Biochemist: A lysine sits among tryptophans and other nonpolar side chains at this site on a bacterial AMP-activated protein kinase glycogen-binding domain-containing protein. The binder is a nanobody, numbered sequentially rather than by an antibody scheme.

The target is: MSATAVKRKRVKFELNADEDNTVYVAGSFNDWNPKKNKLKFKDGIFATSVLLPRGRYEYKFVVNDTWCVDPDCEEWAPNEMGSLNSIKTVE

The starting nanobody is: QVQLVESGGGMVQPGGSLRLSCAASGFPFSIFAMSWVRRAPGKGPEWVSTINGDGTKTSYADSVKGRFTISRDNAKNTLYLQMNSLKPEDTALYYCATDGPPSKGGFQHWGQGTQVTVSS

Computed backbone of the complex, before any changes:
């Protein structure tokens, strides 16, 4: 860890879905890779954490290989085709 | 397996109304944003409207804003499009679709479509 490193925060991604699903998160923070950040089911919810610097990130969940916007996100933005990206702002 | 089946299309006069339905199965419908997309004869797909999983956020193309209303009933796994004040330019095959990866055209799964024809 260097004294000049950008401060990163632990950012939680959660999805309320039945345990028998396979869930990943993909977004601007992982080059939209749908296989890199798997959510784990524990205590009735899928979750994972990612260390991220301050910034605005676009993301989606990938549930059983089907993409979906985060149903609980407070902010979302349409893309040029009209579908949605979820927005996570890290303060 | 994702299945999407549209219904409710038909022929109407300009100014008329139709309500489209999309029956969904094979995925946890209530967490997925859903879209209506239309394809006029000889044209590529045109996005119409999107609704998020719990129905609290909606978005519309400018060409339909104020005339069309997207809704969903998660207990019935059904997506709806209420179309009012229909115009001849609304004539198209209407599909419901799931969201897709942001780099590949926006929609991953599609139904077979239901035809809407608006003519006098």
């Amino acid at each position: 860890m260097s004294a000049t490193a950008v401060k990163r925060k632990r950012v939680k991604f959660e999805l309320n879905a039945d345990e028998d699903n396979t869930v990943y998160v993909a977004g601007s923070f992982n080059d939209w890779n749908p296989k890199k950040n798997k959510l784990k089911f524990k205590d009735g919810i899928f979750a994972t954490s990612v260390l991220l610097p301050r910034g605005r990130y676009e993301y989606k969940f990938v549930v059983n290989d089907t993409w979906c916007v985060d149903p609980d996100c407070e902010e979302w933005a349409p893309n040029e085709m009209g579908s949605l990206n979820s927005i996570k702002t890290v303060e | 397996q994702v299945q999407l089946v549209e219904s409710g299309g038909g022929m109407v006069q300009p100014g008329g109304s139709l309500r489209l339905s999309c029956a969904a199965s094979g995925f946890p419908f209530s967490i997925f944003a859903m879209s209506w997309v239309r394809r006029a004869p000889g044209k590529g797909p045109e996005w119409v409207s999107t609704i998020n999983g719990d129905g609290t956020k909606t978005s519309y193309a400018d060409s339909v804003k104020g005339r069309f209303t997207i809704s969903r009933d998660n207990a019935k796994n059904t997506l709806y499009l209420q179309m009012n004040s229909l115009k001849p330019e609304d004539t198209a095959l209407y599909y419901c679709a799931t969201d897709g990866p942001p780099s590949k055209g926006g929609f991953q799964h599609w139904g077979q479509g239901t035809q809407v024809t608006v003519s006098s």

Structural biologist: That lysine is target K60, which forms a salt bridge with binder D99 in CDR3. Every structure and binding verdict here is computed, not measured.

Biochemist: Is the I31M candidate an improvement over the start?

Structural biologist: No, it is predicted to be a large step backward. In CDR1, I31 rests against target V63, whereas methionine leaves no reliable model of the complex. A longer, unbranched chain may fit poorly here.

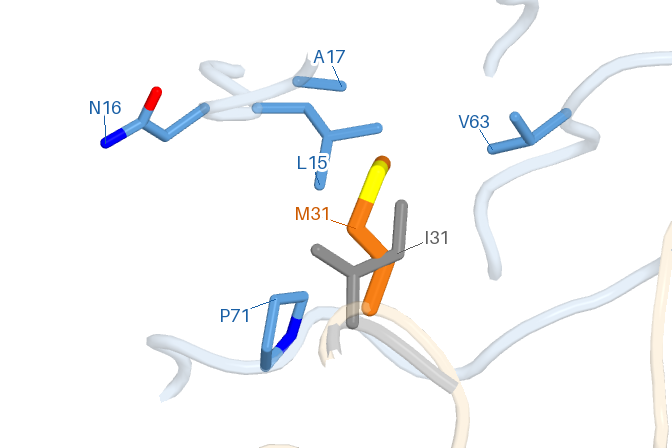
I31M laid onto the earlier pose, with the old side chain gray, the new one orange, and target residues including L15 and V63 blue. Here and below, any dashes link polar atoms that lie close in one sampled model; the text follows the consensus of the predictions, so the two can differ.

Biochemist: Give me a call on P28N: keep, cut or indifferent?

Structural biologist: Cut; predicted binding worsens. Binder P28 only grazes target N21 and V63, yet with asparagine the binding mode becomes uncertain. Such light contacts explain little, though proline's rigidity may help shape CDR1.

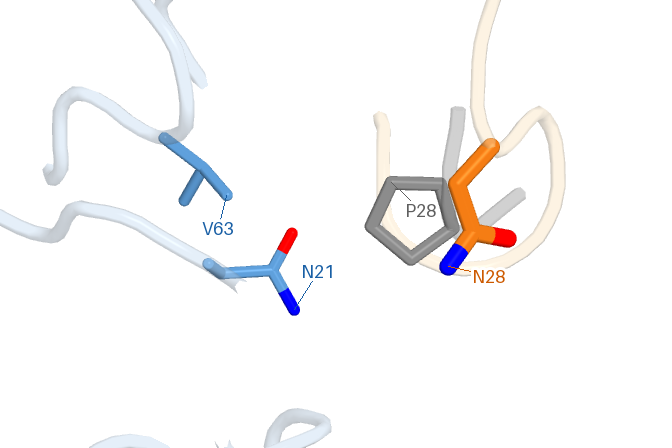
P28N with target N21 and V63.

Biochemist: Which way does D99W shift affinity?

Structural biologist: Downward, by prediction. Besides its salt bridge to target K60, D99 hydrogen-bonds to target S83. The tryptophan candidate cannot be placed confidently, plausibly because a bulky neutral ring cannot stand in for the carboxylate.

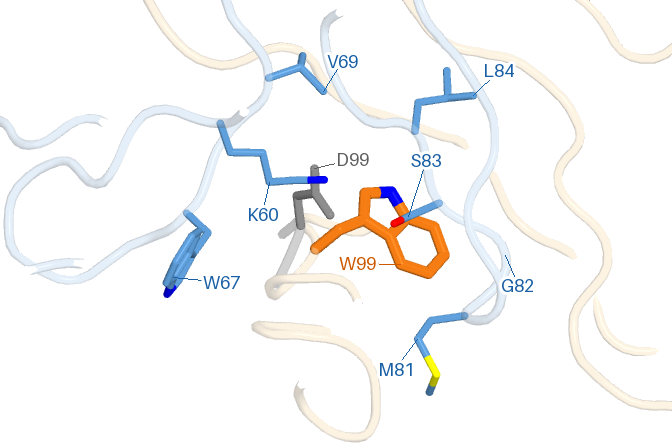
D99W with target K60, W67 and S83.

Biochemist: With D54N, is binding tightened or loosened?

Structural biologist: Neither, in the model. D54 in CDR2 has no lasting target contact, and asparagine merely brushes target P71, so this charge seems to matter little.

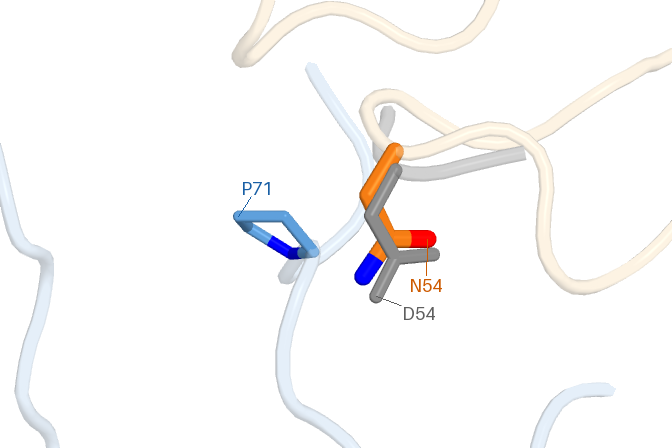
D54N with target P71.

Biochemist: Can I use G100Y without losing binding?

Structural biologist: No, binding is expected to drop sharply. The backbone of binder G100 hydrogen-bonds to target K60, and tyrosine yields no dependable pose. The loop may need glycine's small size or its unusual backbone angles.

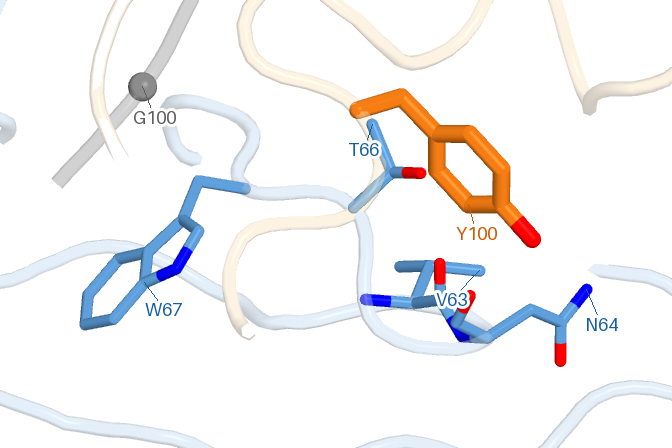
G100Y laid onto the earlier pose, with target V63, T66 and W67.

Biochemist: Does K57R with S103Y improve on the running best?

Structural biologist: No, it is predicted to be on par. Binder K57 hydrogen-bonds to the backbone of target C73 and E74 and leans on W76; arginine touches all three but drops the E74 bond. Binder position 103, previously free, now meets target W32 and W67. Other gains come with losses, including binder H109's hydrogen bond to target T66, so the effects may cancel. The start remains the running best.

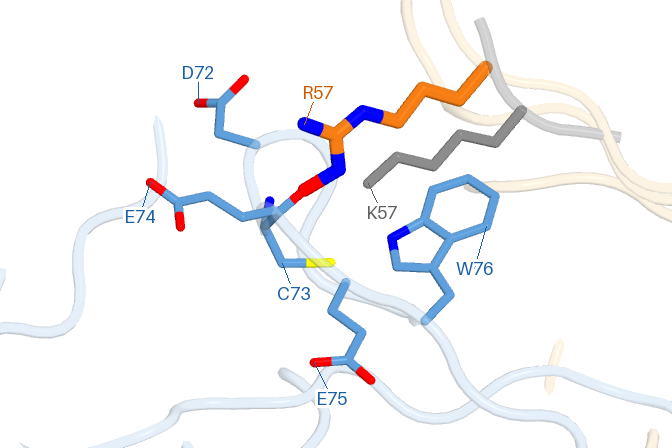
K57R with target C73, E74 and W76.

Biochemist: Keep, cut or indifferent on F32S?

Structural biologist: Cut; computed binding weakens. Binder F32 lies across target V63, T66, W67 and C68, and with serine no convincing arrangement emerges. A small polar group probably cannot cover that patch.

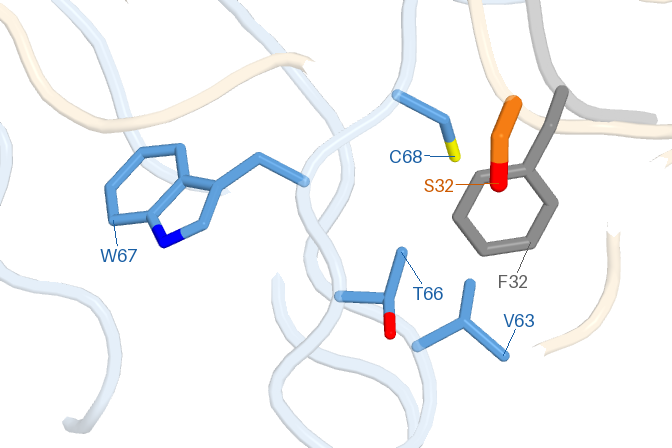
F32S with target V63, T66, W67 and C68.

Biochemist: Where does affinity go with K57Y and D99E together?

Structural biologist: Upward, the prediction says, and both enter the running best. Y57 trades lysine's hydrogen bonds for packing against target L84, while still meeting W76. E99 retains the links to target K60 and S83 and adds a hydrogen bond to the L84 backbone. Longer reach and more nonpolar contact could each help, but neither replacement can be credited alone.

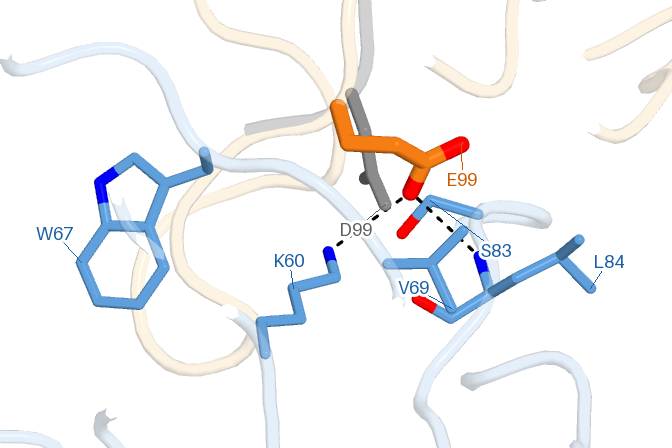
D99E with target K60, S83 and L84.

Biochemist: Does P102D tighten or loosen that design's hold?

Structural biologist: It is predicted to loosen it. Binder P102 nestles against target W32 and N85, while aspartate only skims those and K60. Binder H109 also loses target T66. Proline's nonpolar ring and stiffness probably suit this spot better than another acid.

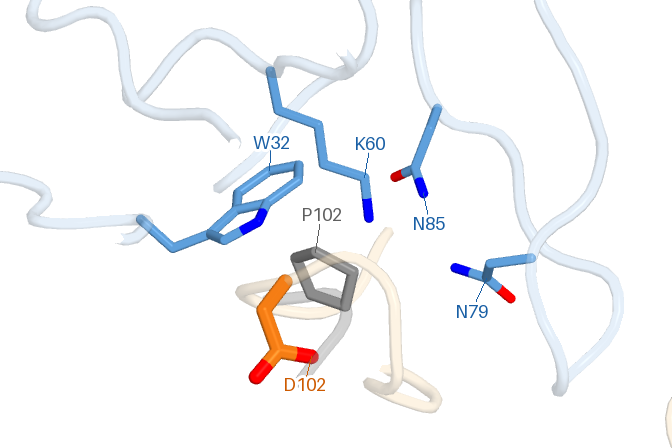
P102D with target W32, K60 and N85.

Biochemist: Can I combine I31V and G100D without sacrificing binding?

Structural biologist: No, a steep fall is predicted. In the running best, I31 contacts target L15, C68 and P71, and G100 still bonds to target K60. This candidate has no trustworthy pose. Losing glycine is a reasonable suspect given G100Y, but the shorter valine may contribute.

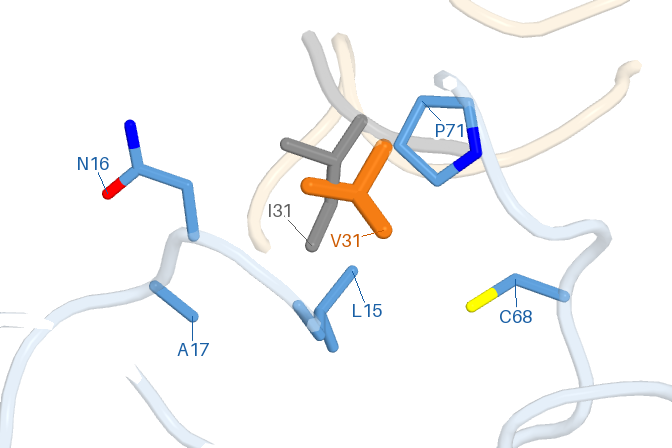
I31V with target L15, C68 and P71.

Biochemist: Is P101W an improvement over the running best?

Structural biologist: No, its modelled binding is far worse. Binder P101 sits against target W67, and tryptophan leaves the docking unresolved. The big ring may crowd the interface or reshape CDR3.

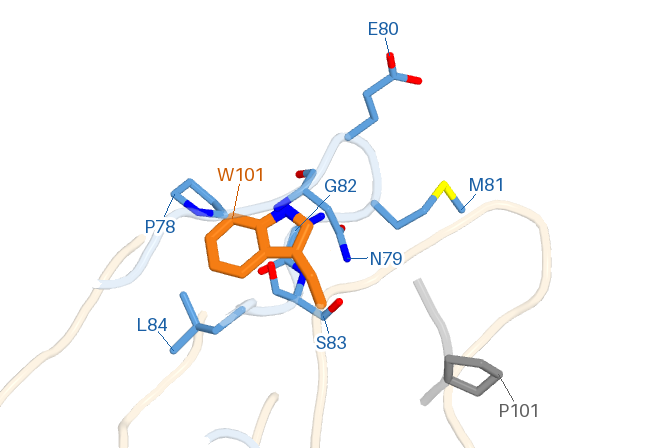
P101W laid onto the earlier pose, with target M81, G82 and S83.

Biochemist: What is your call on N52F?

Structural biologist: Keep; predicted binding improves, giving a new running best. N52 in CDR2 hardly reaches target W76, whereas phenylalanine settles against V69, W76 and L84. Covering that hydrophobic patch apparently outweighs the contacts lost by binder I31 and T50.

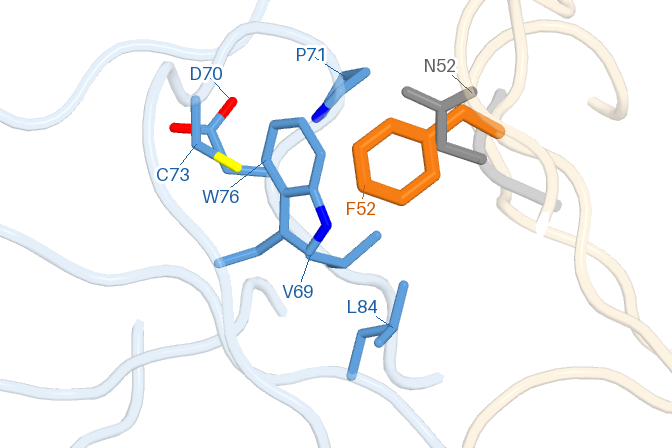
N52F with target V69, W76 and L84.

Biochemist: In which direction do F52Y and G106H move affinity?

Structural biologist: Sharply downward, as computed. Tyrosine holds target W76 and L84 but lets go of V69. Binder G106 has a backbone hydrogen bond to target S83, while histidine finds no stable partner, and binder Y57 and E99 lose contacts too. The added hydroxyl, the lost glycine or both could be responsible.

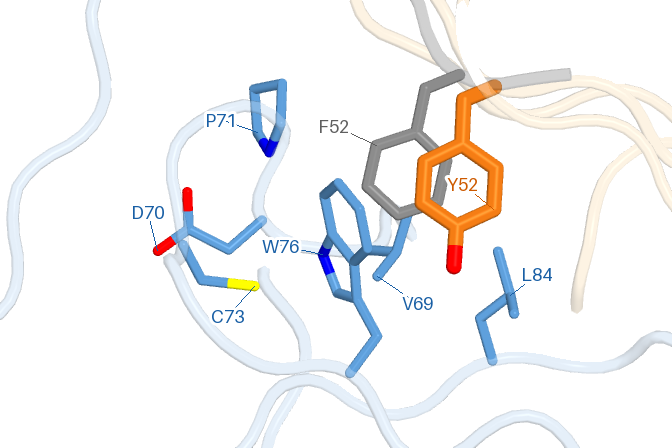
F52Y with target V69, W76 and L84.

Biochemist: Is binding tighter or looser with G53A?

Structural biologist: Tighter, by prediction, so A53 joins the running best. Glycine makes no consistent contact, and alanine just grazes target P71. Binder E99 gains a hydrogen bond to target S83 but loses one to V69, and binder F52 and Y57 shed some packing. The contacts do not clearly explain the gain; alanine may steady CDR2.

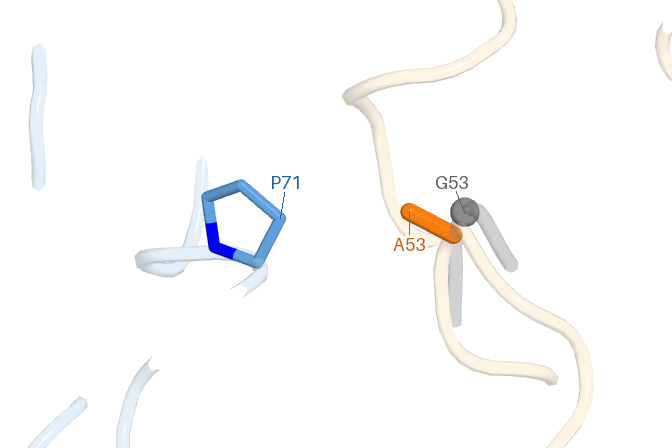
G53A with target P71.

Biochemist: Can I take I31T with F32Y and preserve binding?

Structural biologist: No, a large loss is expected. Binder I31 now rests on target L15, and F32 on V63, T66 and C68; the candidate has no credible placement. Both replacements bring hydroxyls to largely nonpolar contacts, which may be costly, though their effects cannot be separated.

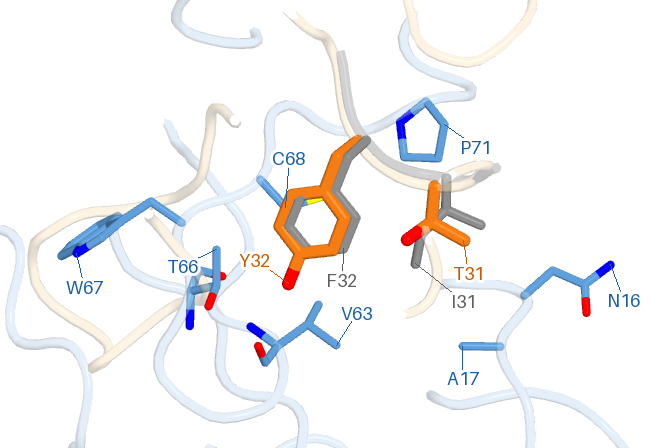
I31T and F32Y laid onto the earlier pose, with target V63, T66 and C68.

Biochemist: Does F32I improve on the running best?

Structural biologist: No, it is a major predicted setback. Isoleucine keeps target T66 and C68 but misses V63, and binder Q108 and H109 lose contacts with T66. Hydrophobicity alone seems insufficient without phenylalanine's broad, flat ring.

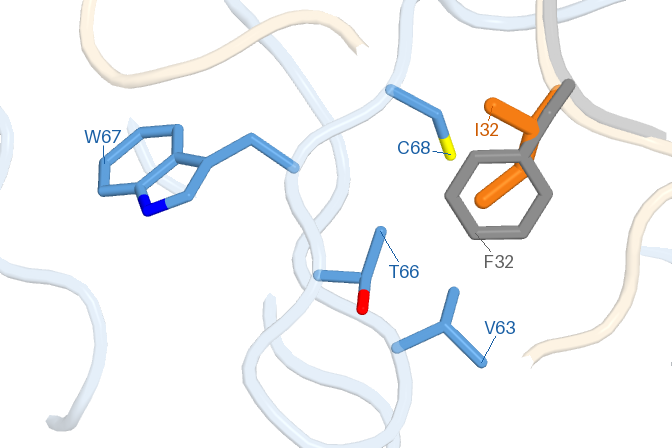
F32I with target V63, T66 and C68.

Biochemist: Keep, cut or indifferent for F52E?

Structural biologist: Cut; modelled binding worsens greatly. Binder F52 covers target W76 and L84, while glutamate retains only W76. Binder T50 picks up L84, but placing a charge on this hydrophobic patch likely costs much more than that repays.

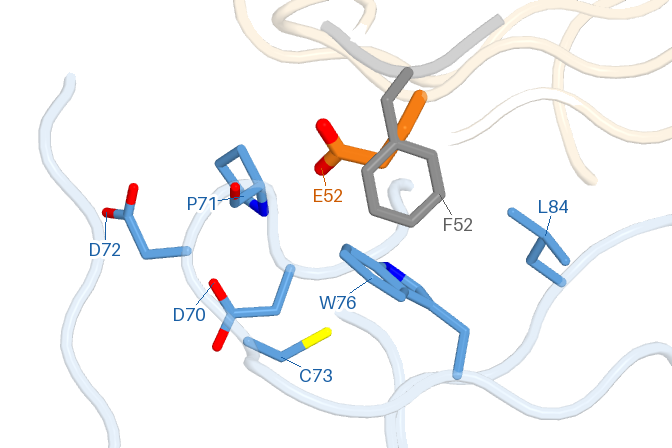
F52E with target W76 and L84.

Biochemist: Which way does P101V move affinity?

Structural biologist: Downward, in the prediction. Valine meets target W67 just as proline does, and binder Y57 and P102 even gain packing, so contacts do not account for the drop. Proline's backbone constraint may matter, which would also fit P101W.

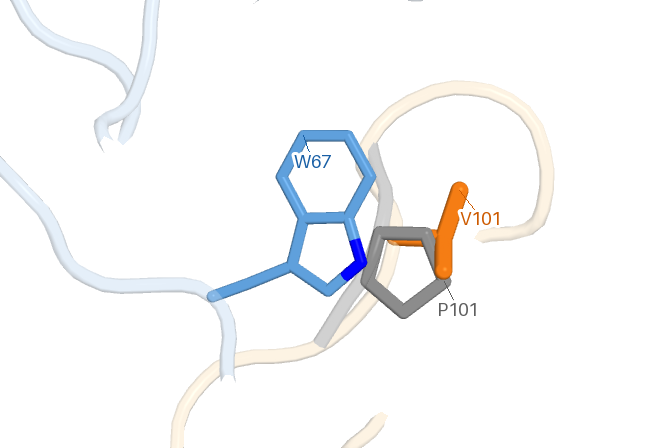
P101V with target W67.

Biochemist: Which design comes out best overall?

Structural biologist: The one carrying N52F, G53A, K57Y and D99E. It has a confidently modelled interface and is predicted to bind far better than the start.

Its sequence is: QVQLVESGGGMVQPGGSLRLSCAASGFPFSIFAMSWVRRAPGKGPEWVSTIFADGTYTSYADSVKGRFTISRDNAKNTLYLQMNSLKPEDTALYYCATEGPPSKGGFQHWGQGTQVTVSS

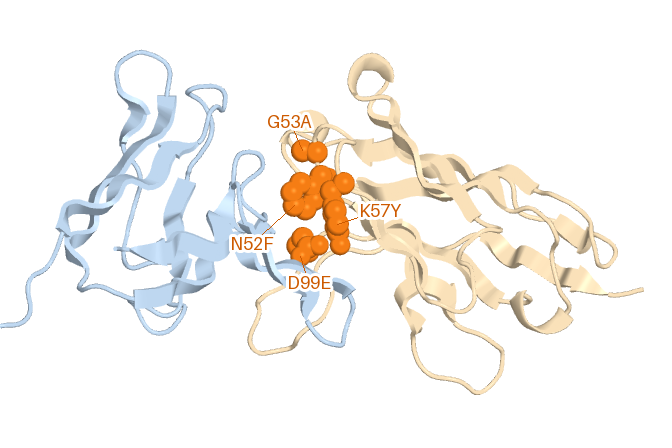
The whole final complex, with the target pale blue, the binder pale orange and side chains that differ from the start as orange spheres.

Biochemist: So what does this target want from a binder?

Structural biologist: The predictions favor a polar anchor flanked by nonpolar packing. The anchor is an acid at binder position 99, pairing with target K60 and bonding to S83; glutamate does well in combination with Y57. Next to it, they favor G100 for its backbone bond to K60, and prolines at 101 and 102 against target W67 and W32. Binder Q108 and H109 add hydrogen bonds around target T66, and binder W47 and F107 cover target M81 and G82, though no candidate varies those four.

In CDR1, the preference is for P28, I31 and a phenylalanine at 32 spanning target V63, T66 and C68. In CDR2, it is for phenylalanine at 52 over target W76 and L84, with alanine beside it. The predictions discourage charge on that patch, smaller side chains at 32, bulky rings at 99 through 101, and giving up the prolines of CDR3.